How does a small protein grip a surface that mixes flexible, positively charged side chains with aromatic rings, hydrophobic patches and exposed backbone? That is the problem posed by this site on a DUF5615 domain-containing protein from the Patescibacteria group. The binder has 64 residues and meets the site with two helices and an N-terminal loop.

Target sequence: MAPKRRRYRFKLLLDENFPSRKKLVRLNNRYDVKHITEDVGLSGISDAKVCAYAKKEQRILVTFNVKHFRNQHFITSSFGIIGVSTNFTNDQIDKKLSSFLSKKTPNILRRRYHYIRSD

Starting binder: QDIVLSPLLQRRNNFYLDLIDRTQSARDHAATDFVTAKFNDFLDRVAAGEPDDAFDEDDFAFLQ

Every structure here, and every gain, loss or tie, is computed rather than measured. Each candidate is built on and compared with the incumbent, the best design so far, and all changes are to the binder.

What does T36Y, in the second helix, do?

Prediction: The candidate ranks far lower. Threonine rests against the target's Y113, whereas the tyrosine variant cannot be placed reliably. The ring is probably too large for the space.

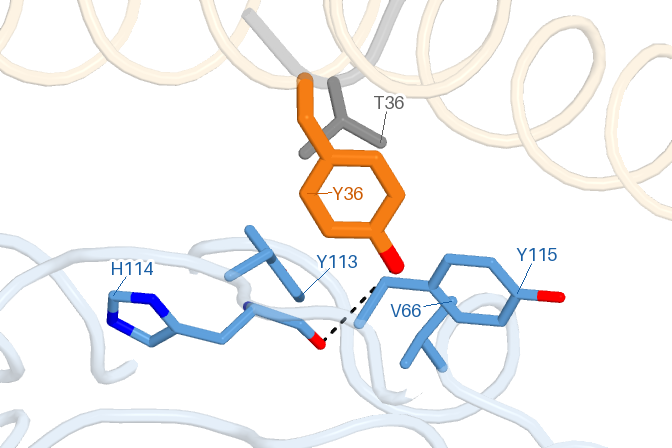
T36Y, with the old side chain gray, the new one orange, and target residues V66, Y113, H114 and Y115 blue. The close-ups each come from a single predicted structure, whose polar contacts are dashed; the text follows the consensus of the predictions, so the two can differ.

How does I20F fare in the first helix?

Prediction: The modelled interface deteriorates sharply. Isoleucine also lies against the target's Y113, and with phenylalanine no convincing complex forms. Both are hydrophobic, which points to size or shape.

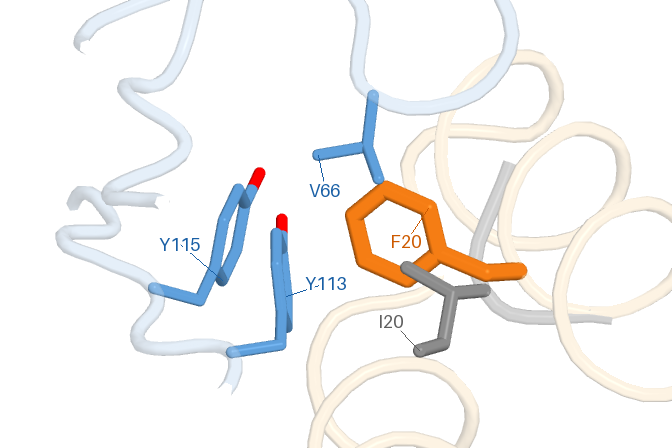
I20F beside target V66, Y113 and Y115.

What about R27G, in the loop between the helices?

Prediction: The ranking is about the same, and the incumbent stays. Arginine only grazes the target's N87 and glycine makes no lasting contact, so little seems to be at stake.

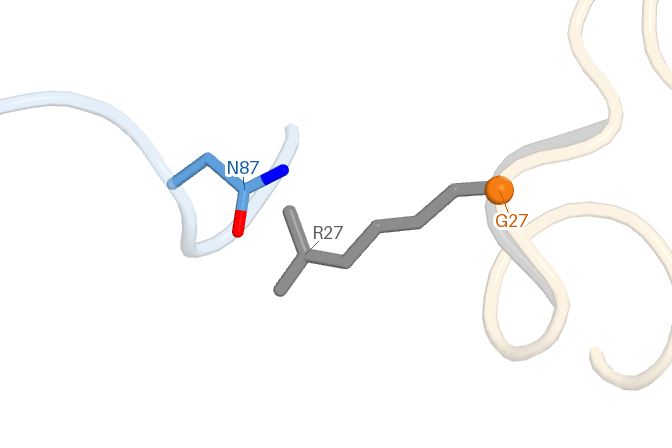
R27G near target N87.

What follows from L5E, in the N-terminal loop?

Prediction: The candidate roughly ties and is not kept. Leucine's contact with the target's T76 disappears, and glutamate finds no regular partner. Elsewhere, gains and losses may cancel: binder V4 reaches target H73, for example, while binder D2 loses its salt bridge to target K55.

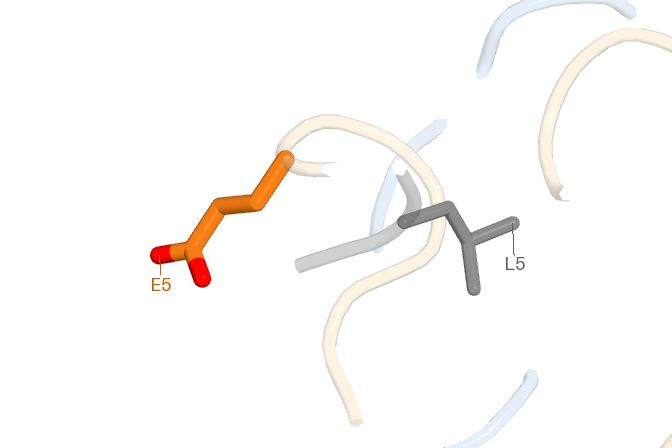
L5E, with the old binder superimposed on the new pose.

How does the second helix take N40W?

Prediction: The candidate is much less likely to bind, by the model. Asparagine sits against the target's R112 and hydrogen-bonds to the backbone of Y113. Tryptophan leaves the binder's position uncertain, plausibly because a bulky ring cannot reproduce that close polar fit.

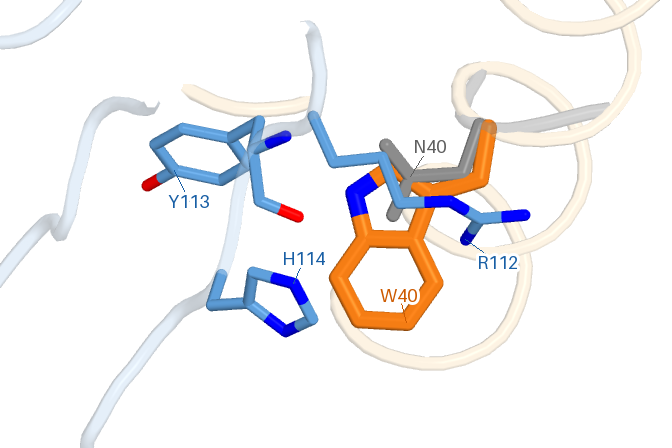
N40W overlaid on the earlier pose, with target R112, Y113 and H114.

What does L17W do in the first helix?

Prediction: The modelled interface improves, and this becomes the incumbent. Leucine touches the target's V66, R70 and I75; tryptophan touches V66, R70 and Y113. Its broad ring may fill this largely hydrophobic patch well enough to offset hydrogen bonds lost by binder Q10 and N14.

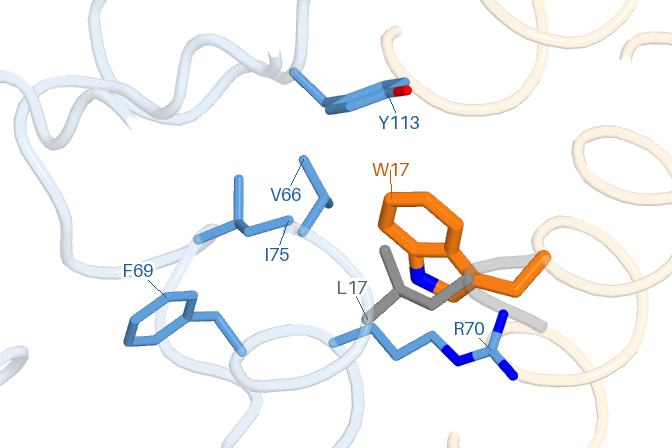
L17W among target V66, F69, R70, I75 and Y113.

What happens with I20V, one turn along?

Prediction: The modelled interaction gets much weaker. Valine still meets the target's Y113, and binder Q24 gains a hydrogen bond to it, so the contacts do not explain the drop. Together with I20F, this suggests a narrow tolerance for size.

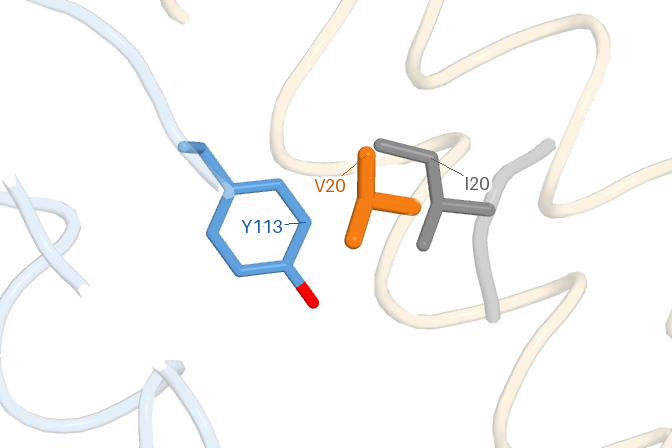
I20V next to target Y113.

And Q24M, late in the first helix?

Prediction: It ranks far lower. In the incumbent, glutamine only brushes the target's Y113 and Y115, yet methionine yields no dependable placement. The amide, which hydrogen-bonds to Y113 in some designs, may matter more than this light contact suggests.

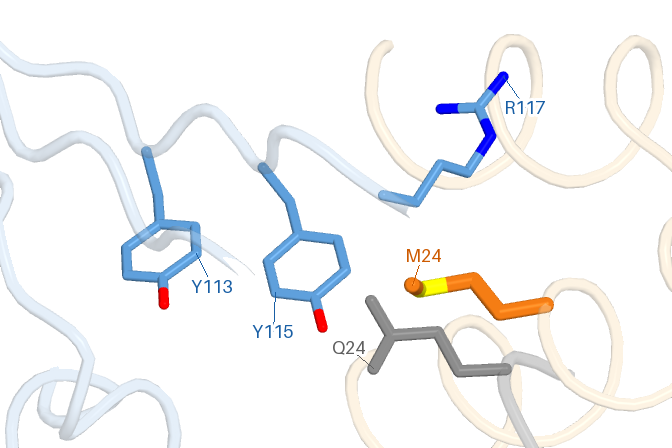
Q24M with target Y113, Y115 and R117.

What comes of H29D, early in the second helix?

Prediction: By the model, the candidate is much more likely to bind, and it takes over as incumbent. Histidine hydrogen-bonds to the target's R117; aspartate forms a salt bridge with it. Pairing opposite charges is the likely benefit, though binder I3 also gains a backbone hydrogen bond to target T76.

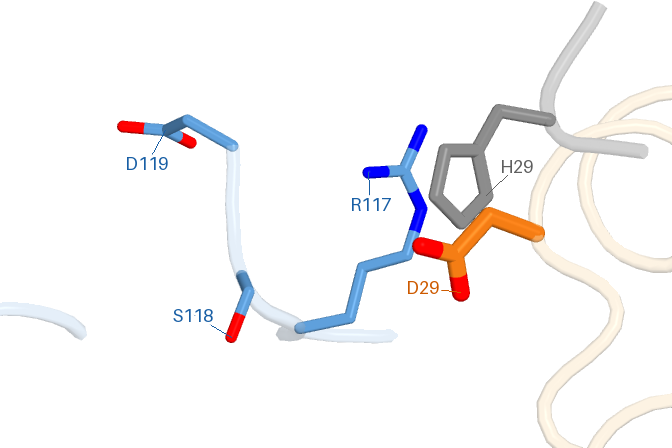
H29D beside target R117, S118 and D119.

How does the first helix respond to N13H + N14Q + W17L?

Prediction: The modelled interface deteriorates greatly. Histidine adds hydrogen bonds to the target's backbone at R70 and Q72, and glutamine preserves asparagine's contacts. Leucine, however, gives up target F69, I81 and Y113, all of which tryptophan reaches in the incumbent. That loss is a plausible cause, but the changes are not separated here.

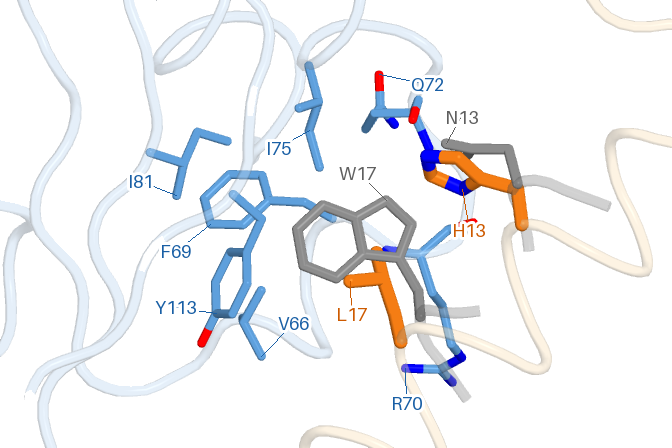
W17L and N13H amid target V66, F69, R70, Q72, I75, I81 and Y113.

What about L5F + R27G + D44Q, spread over two loops and the second helix?

Prediction: The candidate ranks higher, and all three changes carry forward. Phenylalanine keeps leucine's contact with the target's T76 and adds H73. Glycine trades arginine's contacts with target T86 and N87 for a backbone hydrogen bond to S118. Glutamine gives up a salt bridge to target R112. No single change can be credited, and R27G alone was neutral in the starting binder.

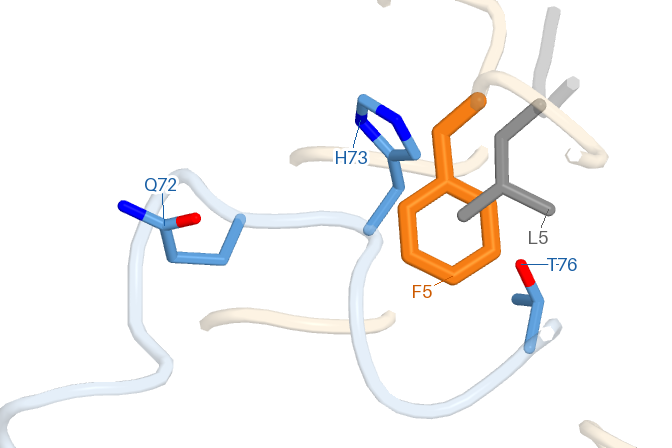
L5F with target Q72, H73 and T76.

What does G27S do to the connecting loop?

Prediction: The modelled interaction gets far weaker. Glycine's backbone bonds to the target's S118, but with serine the complex has no trustworthy arrangement. The loop may now need a geometry that glycine adopts easily, although arginine was tolerated here in earlier designs.

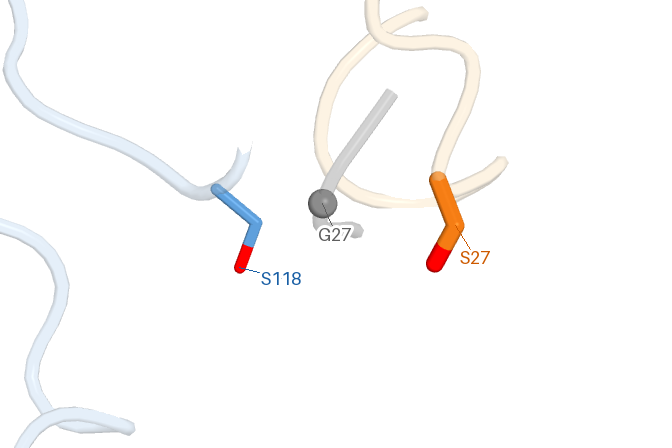
G27S near target S118.

How does I3F + Q10N + D21E fare, in the N-terminal loop and first helix?

Prediction: This combination ranks far lower. Position 3 loses its backbone hydrogen bond to the target's T76 and meets H73 instead. The shorter asparagine scarcely reaches target Q72, whose backbone glutamine bonds to, and the longer glutamate moves its salt bridge from target K67 to R70. The binder seems to shift, with no one change identifiable as the cause.

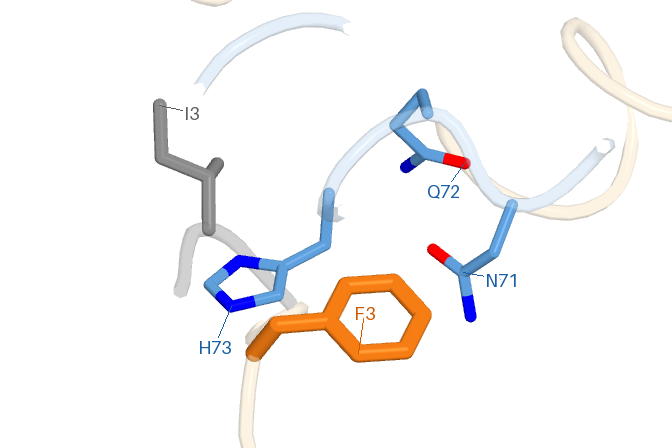
I3F with target N71, Q72 and H73, the old binder superimposed on the new pose.

What is the effect of D18W, in the first helix?

Prediction: The candidate is less likely to bind, by the model. Tryptophan still leans on the target's R70 but cannot replace aspartate's salt bridge, and the bridge from binder D21 to target K67 also goes. Charge appears more useful here than bulk.

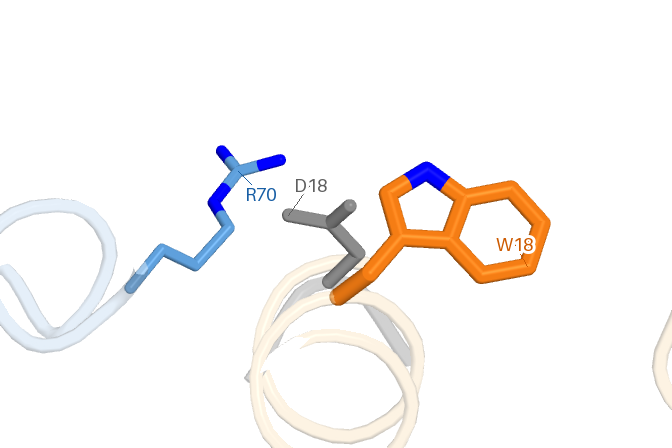
D18W beside target R70.

What happens with L43M, in the second helix?

Prediction: The modelled interface deteriorates badly. Methionine retains leucine's contact with the target's I75 and adds T76, but binder V4 and Q10 lose contacts along target N71 to H73. The longer side chain may nudge the binder out of register.

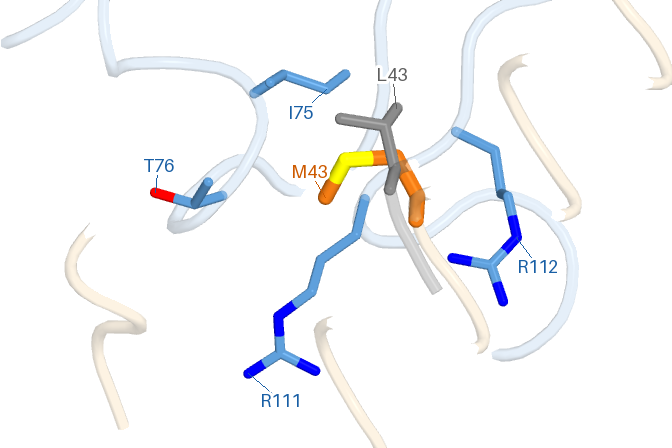
L43M among target I75, T76, R111 and R112.

What does W17L + D29H + T32A do across the two helices?

Prediction: The modelled interaction weakens greatly. Of tryptophan's partners, leucine keeps only the target's R70. Histidine loses the salt bridge to target R117 and the hydrogen bonds around S118, and alanine lacks threonine's contact with target Y115. The result agrees with the earlier single changes at 17 and 29, but the share due to T32A is unknown.

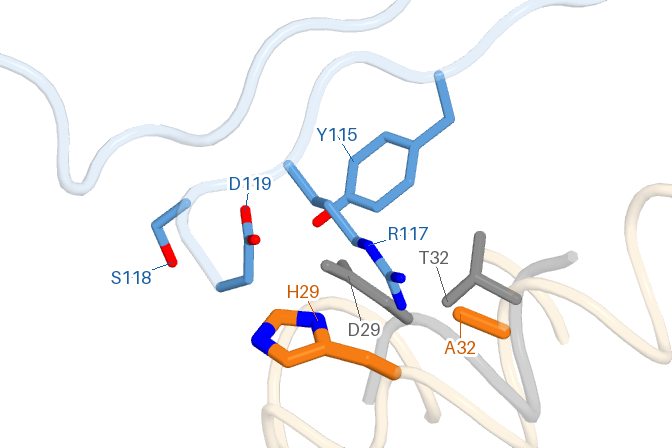
D29H and T32A with target Y115, R117, S118 and D119.

How does F39W fare in the second helix?

Prediction: It ranks far lower. Phenylalanine spans the target's I75 and Y113, while the tryptophan variant settles into no clear position. The larger ring probably overfills the space.

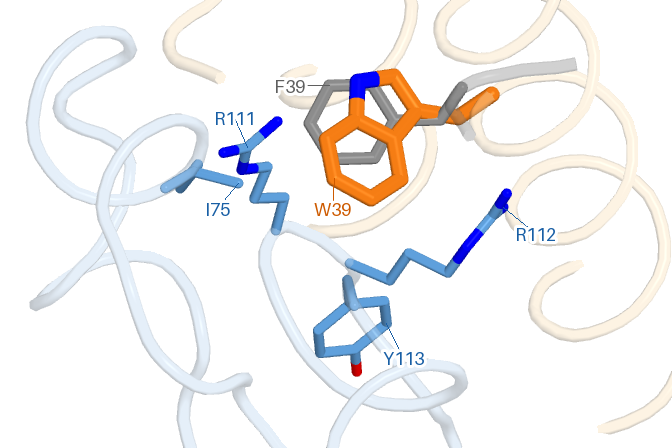
F39W beside target I75, R111, R112 and Y113.

The best design overall carries L5F + L17W + R27G + H29D + D44Q. It ranks far higher than the start, and its interface is predicted with confidence.

Final binder: QDIVFSPLLQRRNNFYWDLIDRTQSAGDDAATDFVTAKFNDFLQRVAAGEPDDAFDEDDFAFLQ

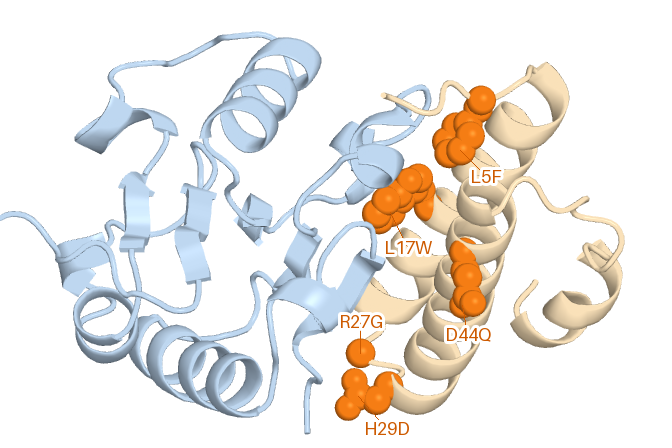
The final complex, with the target pale blue, the binder pale orange and the side chains that differ from the start as orange spheres.

The predictions favor a hydrophobic center built on tryptophan at binder position 17, which reaches the target's V66, F69, R70, I75, I81 and Y113. Around it they favor closely fitted binder side chains: I20, T36 and F39 against target Y113, and L43 against target I75.

The target's positive charges are best met by acids, with binder D29 facing R117 and D18 facing R70. Binder D2, D21 and D33 also form salt bridges, though none is tested alone. The amides of binder Q24 and N40 supply hydrogen bonds to target Y113, while F5 and G27 suit the binder's loops as part of a combination.

By these predictions, the things to avoid are larger rings at binder positions 20, 36, 39 and 40, removal of the acids at 18 and 29, and the assumption that a mild swap such as I20V, Q24M, G27S or L43M is harmless.